# A minibinder for lumazine synthase, mutation by mutation

An arginine projected from a helix at one end of the target site, offering a charged tip for salt bridges and a long stem for packing. It belonged to 6,7-dimethyl-8-ribityllumazine synthase from Actinomycetota, an enzyme of riboflavin biosynthesis.

Target sequence: MKNRVAVVAASYYKDITNGLIDGVHNTLDSSFDASVYKVDGTWELIYKINQLSLTEEIDKFIAIGVIVKGETDHYEYISNGVVDGLINLTVNNNIYIANCVLNVLNLEQANARISKNKNKGSEAATALNNLFL

Starting 70-residue minibinder: GNREKAKALIADLQQQLANASDDPDERYDQAVLLIHKHMVEAQRLFPGDKEVLYQAMSKIAALVREAIQQ

Predicted structure:
Amino acid sequence: MKNRVAVVAASYYKDITNGLIDGVHNTLDSSFDASVYKVDGTWELIYKINQLSLTEEIDKFIAIGVIVKGETDHYEYISNGVVDGLINLTVNNNIYIANCVLNVLNLEQANARISKNKNKGSEAATALNNLFL
Amino acid sequence: GNREKAKALIADLQQQLANASDDPDERYDQAVLLIHKHMVEAQRLFPGDKEVLYQAMSKIAALVREAIQQ
Repeated sequence: MKNRVAVVAASYYKDITNGLIDGVHNTLDSSFDASVYKVDGTWELIYKINQLSLTEEIDKFIAIGVIVKGETDHYEYISNGVVDGLINLTVNNNIYIANCVLNVLNLEQANARISKNKNKGSEAATALNNLFL
Repeated sequence: GNREKAKALIADLQQQLANASDDPDERYDQAVLLIHKHMVEAQRLFPGDKEVLYQAMSKIAALVREAIQQ
């Protein structure tokens, strides 16, 4: 029986999100059984991870998203809220969440991080492999 | 105990972030690797101590966010 992992991906930036998911699939050890769950935005990551941990008994996650610094204070509020939400879930639900939510200044920075050598999905999968293998 | 281990973990992160590149692009990549390493270590060190774990993870996230924003 393989260890289950939920990859929960906020797909507002579709091409970048798909590149990060590809990085996860290329790097996550074959002993894991990974399923992908897409949500519209990064706020929904918290809701969906909580739902899956409680209803599906999944305790290993990779959270994927992209938050681009805008010209307003929304970037800091959203970025801080998402991170705090992920930490809260980790502690209170006794789960592991590899954080692959990119907090970038622009889309060029995010696109650079789906390349083979800089893929942040691959790095998140590596963190999961290191903790559980 | 666990509070002293958490303090040491945070001090190690601060040291490594202080040595991170002045180039914002390289610093971003370095910071992401450091957050993964230190979050994994926090969960290995404090699995039964929710208060220390939460405080350590929150501080790790805050330090890394500050380093990325430079």

All structures and effects on binding described here came from computation, and none was measured. Each design was compared with the baseline, the best sequence up to that point. Mutations always refer to the binder.

## 1. p.Asp29Tyr, p.Arg44Val, p.Tyr54Trp

Together, p.Asp29Tyr, p.Arg44Val and p.Tyr54Trp were predicted to weaken binding greatly. In the baseline, Asp29 formed salt bridges with the target's Arg113, Lys118 and Lys120. Arg44 hydrogen-bonded to the backbone of target Asn130, and Tyr54 to target Asp84. The variant could not be placed reliably. Losing the charge at position 29 was one plausible cause.

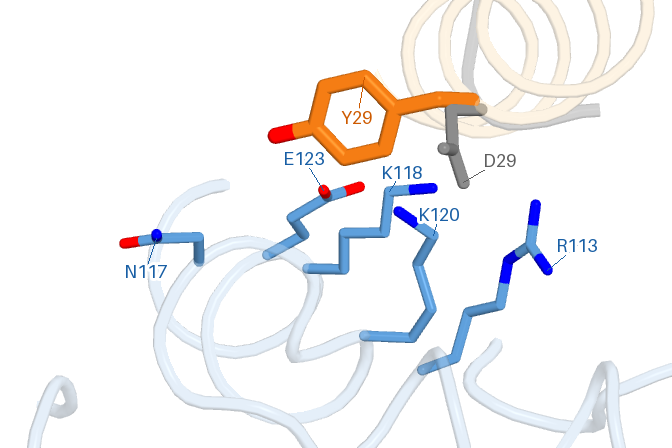
p.Asp29Tyr overlaid on the baseline pose, with the old side chain gray, the new one orange and target residues, including Arg113, Lys118 and Lys120, blue. These views use one predicted model apiece and draw its polar contacts as dashes; the text counts only contacts that most of the models share.

## 2. p.Pro47Arg, p.Arg65Phe

The pair p.Pro47Arg and p.Arg65Phe was expected to help, and it became the baseline. On binder helix 3, Arg65 had hydrogen-bonded to target Asn80, whereas Phe65 lay against the target's Tyr75, Glu76, Ser79 and Asn103. Binder Tyr28 and Asp29 also gained packing with target Gln109 and Lys118, respectively. Loop position 47 made no lasting contact in either form, so the aromatic ring seemed the likelier contributor, though it was not tested alone.

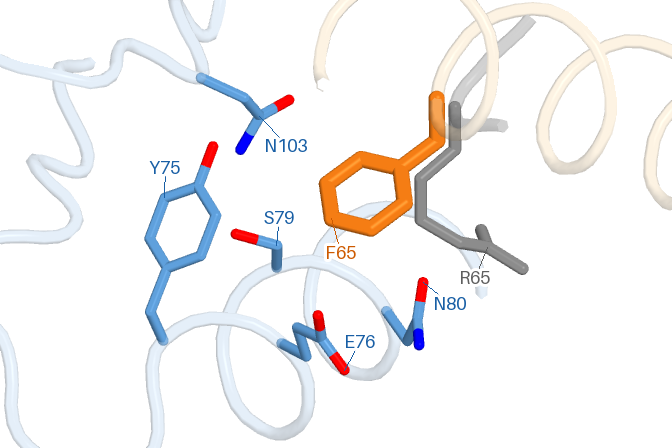
p.Arg65Phe among target Tyr75, Glu76, Ser79, Asn80 and Asn103.

## 3. p.Tyr28Gln, p.Tyr54Arg, p.Ser58Asn

Predicted binding weakened sharply with p.Tyr28Gln, p.Tyr54Arg and p.Ser58Asn. Tyr28 had hydrogen-bonded to the backbone of target Asn103 while resting against Val104, Gln109 and Arg113. Tyr54 had combined its Asp84 bond with packing against target Ile87 and Val91, while Ser58 only grazed the surface. No dependable pose emerged, perhaps because flexible polar side chains could not replace the rings.

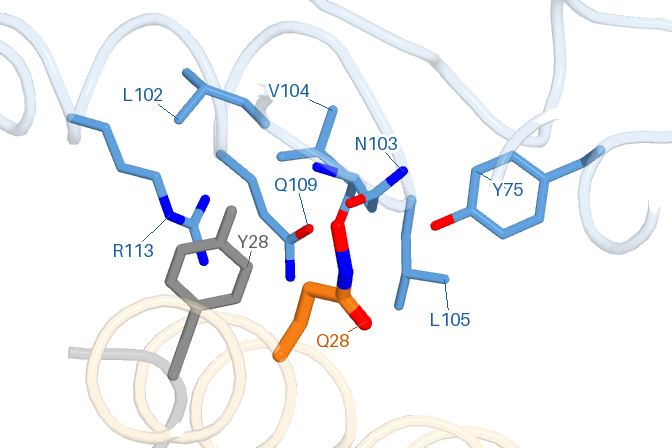
p.Tyr28Gln near target Asn103, Val104, Gln109 and Arg113.

## 4. p.Tyr28Gln, p.Tyr54Gln

Combining p.Tyr28Gln with p.Tyr54Gln was expected to hurt badly. Gln28 exchanged the tyrosine's contacts for one with target Leu105, and Gln54 kept only target Val91. Binder Asp25 lost its links to target Arg113 and Lys118, while binder His36 and Gln43 found new hydrogen bonds to the target backbone. This suggested that the binder had shifted without its tyrosines.

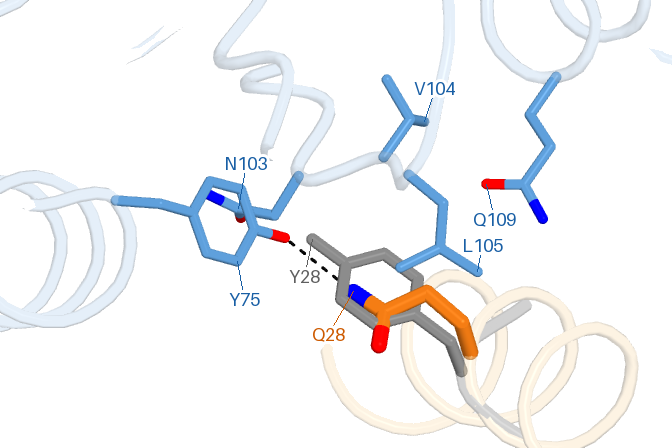
p.Tyr28Gln near target Asn103, Val104 and Leu105, with the old binder overlaid on the new pose.

## 5. p.Val40Leu, p.Phe65Ile

The design with p.Val40Leu and p.Phe65Ile was predicted to weaken binding markedly. Leu40 met target Ala127 and Leu131 as valine had, but Ile65 lost the ring's contacts and merely brushed target Asn80. Binder Tyr28, Asp29 and His36 also lost some packing. Isoleucine may have been too short, or the larger leucine may have nudged helix 2.

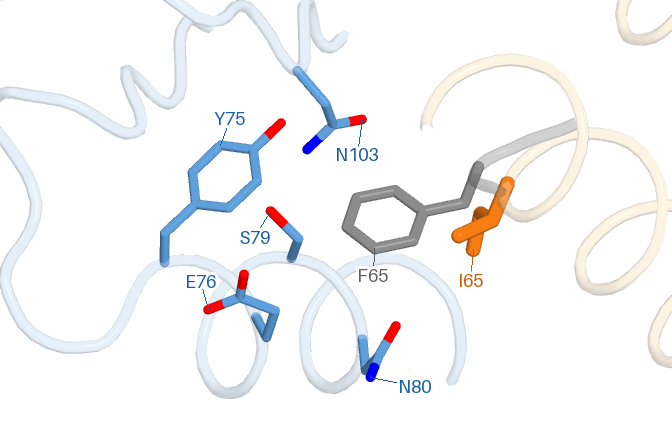
p.Phe65Ile beside target Tyr75, Glu76, Ser79, Asn80 and Asn103.

## 6. p.Gly1Ser, p.Ala11Glu, p.Arg44Lys

Predicted binding was essentially unchanged by p.Gly1Ser, p.Ala11Glu and p.Arg44Lys, so the baseline stayed. Positions 1 and 11 had no persistent target contacts. Lys44 still touched target Leu131 but lacked arginine's bond to the Asn130 backbone, which suggested that this bond contributed little.

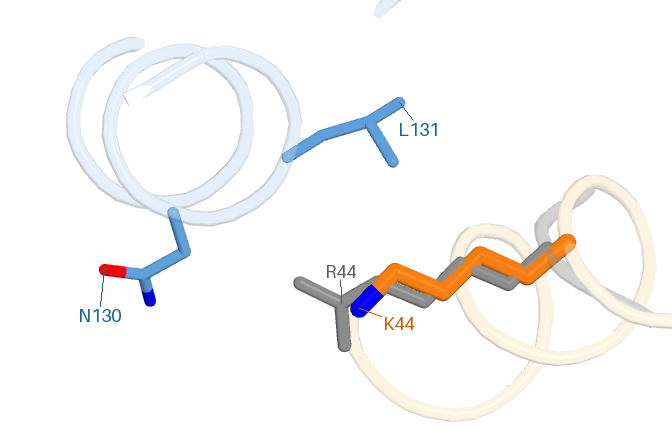
p.Arg44Lys beside target Asn130 and Leu131.

## 7. p.Asp25Phe, p.Asp29Glu

Introducing p.Asp25Phe and p.Asp29Glu was expected to hurt severely. Both aspartates had formed salt bridges with target Arg113 and Lys118, and Asp29 also reached Lys120. Phenylalanine removed one charge and glutamate lengthened the side chain carrying the other. Either could have disturbed the network, but the modelled complex was too uncertain to tell.

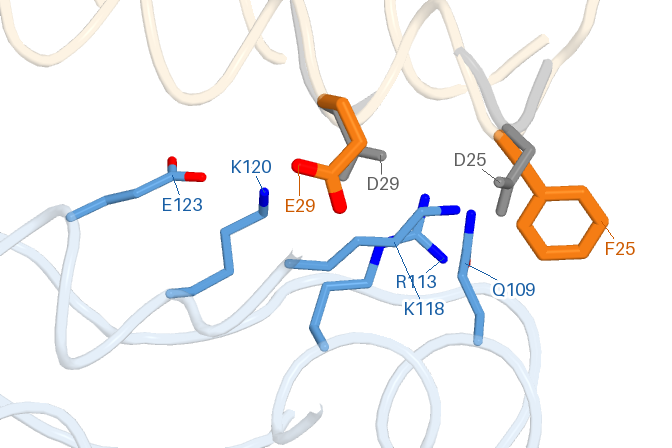
p.Asp25Phe and p.Asp29Glu overlaid on the baseline pose near target Arg113, Lys118 and Lys120.

## 8. p.Tyr28His, p.Ser58Asn

Much weaker binding was predicted for p.Tyr28His with p.Ser58Asn, and the pose was unreliable. Ser58 had hardly engaged the target, so suspicion fell on position 28. Histidine is aromatic but shorter than tyrosine, and may have been unable to reach the backbone of target Asn103 while covering Val104 and Arg113.

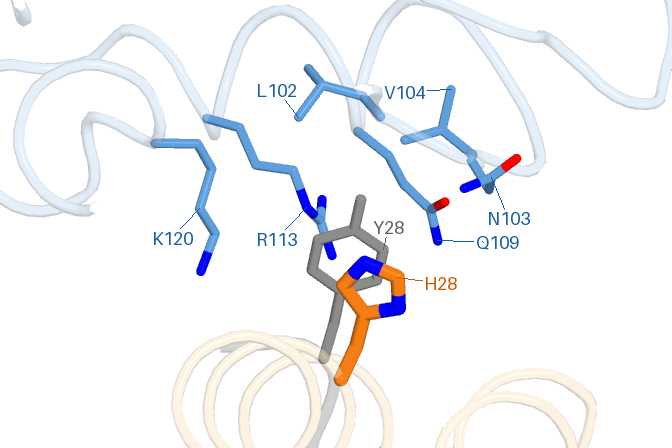
p.Tyr28His near target Asn103, Val104, Gln109 and Arg113.

## 9. p.Asp29Leu, p.Leu53Pro

The mutations p.Asp29Leu and p.Leu53Pro were predicted to weaken binding greatly, leaving no trustworthy placement. Leucine could not reproduce the salt bridges of Asp29. Proline replaced a residue that had touched target Val91 and, lacking a backbone amide hydrogen, may also have disrupted helix 3.

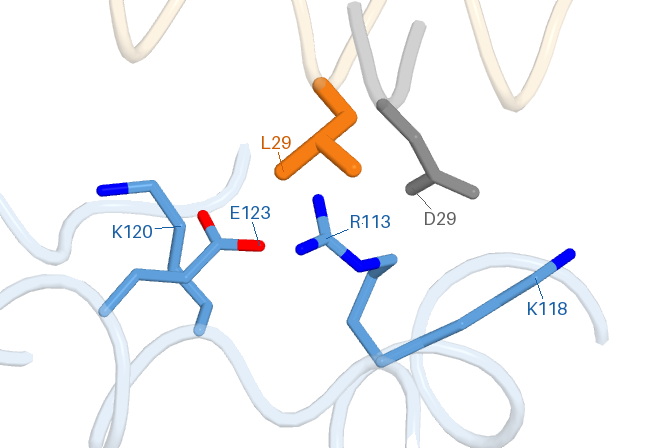
p.Asp29Leu near target Arg113, Lys118 and Lys120.

## 10. p.Val32Ser, p.Ser58Lys

With p.Val32Ser and p.Ser58Lys, expected binding stayed about level, and neither was kept. Ser32 preserved valine's contact with target Lys120 and added a hydrogen bond to Glu123. Lys58 replaced a glancing contact with a salt bridge to target Asp84 and packing against Ile87, while binder Asp29 lost its packing with target Lys118. The new polar bonds may only have repaid the cost of shedding water.

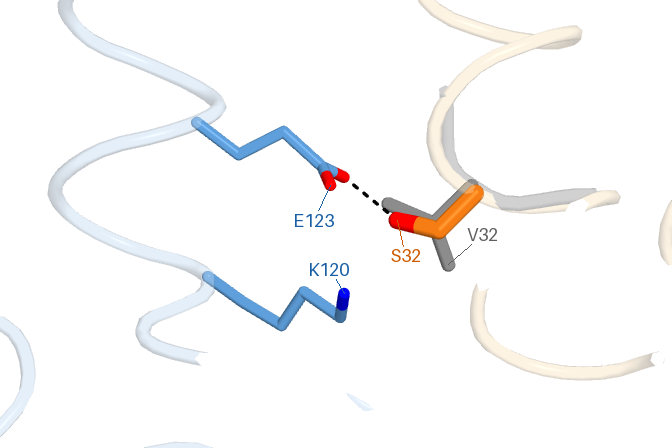
p.Val32Ser beside target Lys120 and Glu123.

## 11. p.Ala11Glu, p.Gln16Leu, p.Arg44Lys

The set p.Ala11Glu, p.Gln16Leu and p.Arg44Lys was expected neither to help nor to hurt, and the baseline stood. The helix 1 positions, 11 and 16, remained out of regular contact. Lys44 again kept target Leu131 and gave up the Asn130 bond at no evident cost.

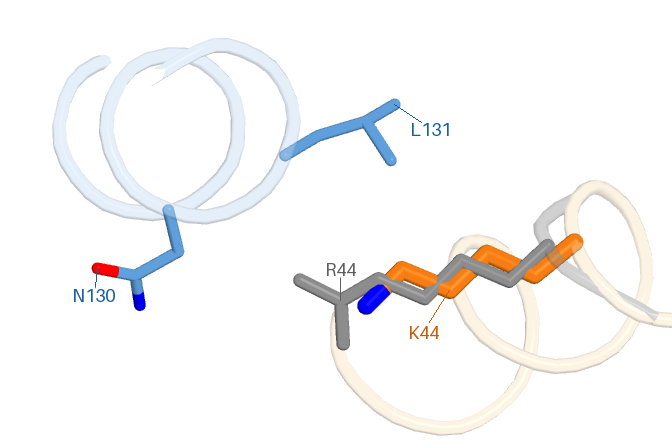
p.Arg44Lys with target Asn130 and Leu131.

## 12. p.Asp29Tyr, p.Gln43His, p.Lys50Arg

A steep fall in predicted binding followed p.Asp29Tyr, p.Gln43His and p.Lys50Arg. Gln43 had rested against target Tyr96, and Lys50 against target Val91, but the new contacts could not be assigned. As in designs 1, 7 and 9, an uncertain pose accompanied the loss of Asp29, pointing to its salt bridges without isolating them.

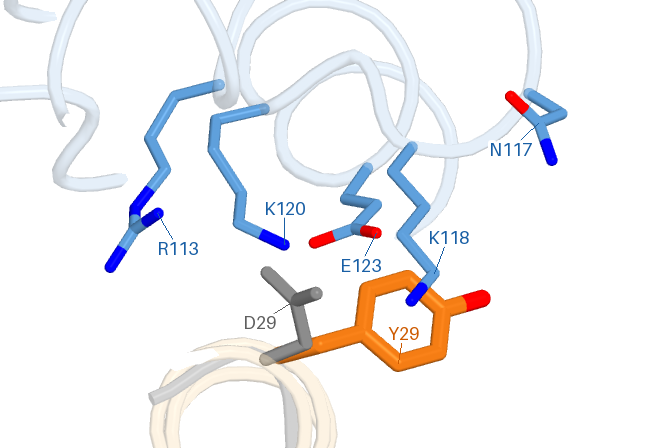
p.Asp29Tyr near target Arg113, Lys118 and Lys120.

## 13. p.His36Tyr, p.Tyr54Asp, p.Ile68Thr

Taken together, p.His36Tyr, p.Tyr54Asp and p.Ile68Thr were expected to hurt greatly. His36 had fitted against the target's Glu123, Ala124 and Ala127, while Ile68 only skimmed target Asn103. No convincing complex formed. Tyrosine might have crowded position 36, and Asp54 both removed a ring and risked repelling target Asp84.

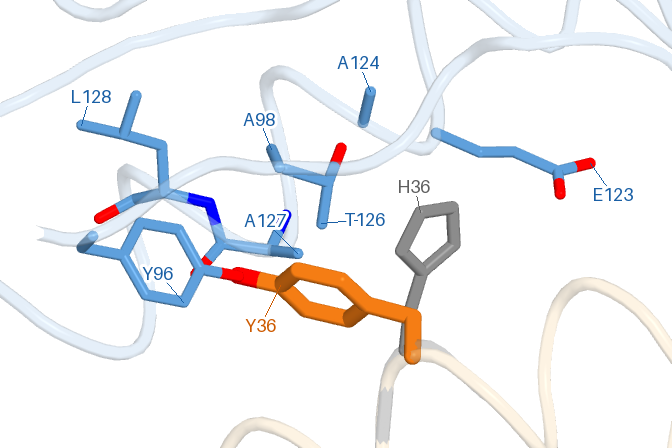
p.His36Tyr overlaid on the baseline pose near target Glu123, Ala124 and Ala127.

## 14. p.Asp25Glu, p.Leu33Asn, p.Met57Asp

The combination of p.Asp25Glu, p.Leu33Asn and p.Met57Asp was predicted to strengthen binding and became the baseline. Glu25 retained the bonds to target Arg113 and traded the Lys118 salt bridge for a hydrogen bond to Gln109. Asn33 nearly lost touch with target Glu123, and Asp57 kept target Ile87 but not Thr90. Binder Gln43 newly reached target Leu131. These mixed changes did not clearly explain the gain.

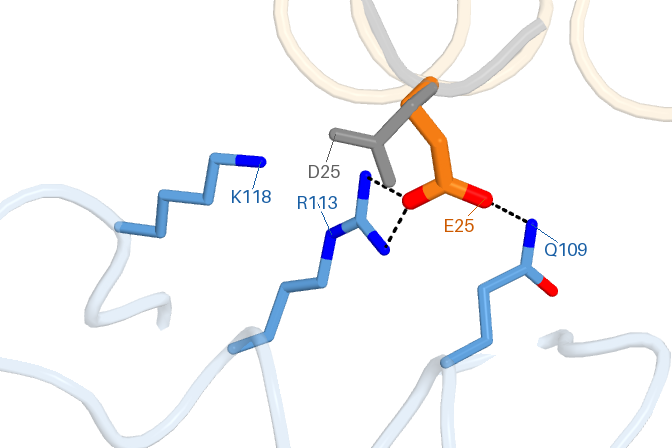
p.Asp25Glu beside target Gln109, Arg113 and Lys118.

## 15. p.Arg47Lys, p.Asp57Met

Pairing p.Arg47Lys with p.Asp57Met was predicted to weaken binding sharply. Met57 regained target Thr90, but Lys47 lost arginine's faint contact with target Asn94. Elsewhere, binder Glu25 lost its Gln109 bond, Gln43 left target Leu131, and Val40 exchanged target Ala127 for Tyr96. A small repositioning of helix 2 may have outweighed the restored packing.

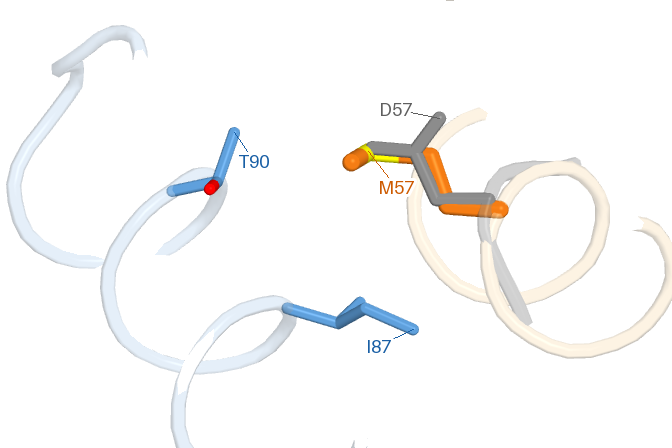
p.Asp57Met beside target Ile87 and Thr90.

## 16. p.Asn33Leu, p.Gln43Phe

The design carrying p.Asn33Leu and p.Gln43Phe was expected to help and was kept. Leu33 restored packing against target Glu123. Phe43 retained glutamine's contacts with target Tyr96 and Leu131 and added Thr90 and Ile95, a largely nonpolar patch that plausibly suited a ring. Binder Arg47 also gained hydrogen bonds to the side chain and backbone of target Asn94. The two mutations' contributions could not be separated.

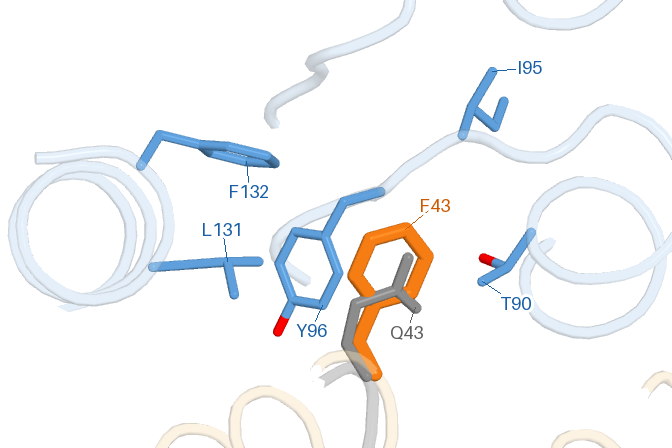
p.Gln43Phe among target Thr90, Ile95, Tyr96 and Leu131.

## The resulting binder and the target's preferences

Design 16 ranked best, with predicted binding far stronger than at the start. It carried p.Asp25Glu, p.Gln43Phe, p.Pro47Arg, p.Met57Asp and p.Arg65Phe.

Final sequence: GNREKAKALIADLQQQLANASDDPEERYDQAVLLIHKHMVEAFRLFRGDKEVLYQADSKIAALVFEAIQQ

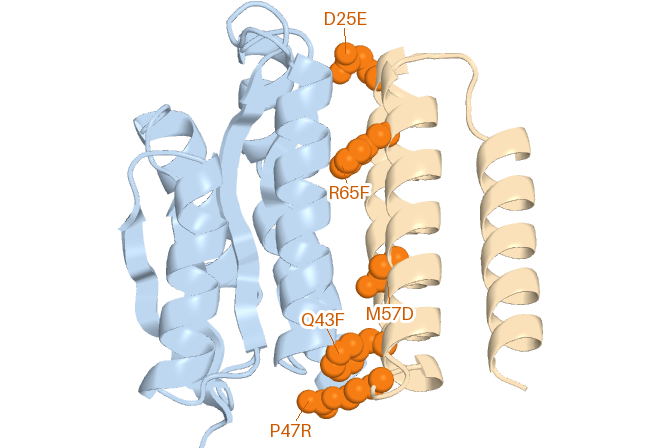
The final complex, with the target pale blue, the binder pale orange and side chains that differ from the start as orange spheres.

Because mutations came in groups, preferences at single positions remained inferences. The predictions favored acidic binder residues facing the target's Arg113, Lys118 and Lys120: aspartate at 29, and glutamate or aspartate at 25. They also favored tyrosines at 28 and 54, each combining ring packing with a hydrogen bond.

Further along the binder, the preferred sequence had Leu33, His36 and Val40 lying against a target helix, Phe43 in the nonpolar patch, Arg47 reaching target Asn94 and Asp57 beside target Ile87. Phenylalanine was favored at 65, although in the final model it retained only target Asn103.

Binder positions 1, 11 and 16 tolerated the changes tried, 44 accepted lysine, and extra polar bonds from 32 and 58 brought no net gain. The predictions argued against replacing Asp29 or the tyrosines at 28 and 54, and disfavored designs with phenylalanine at 25, isoleucine at 65 or proline within helix 3.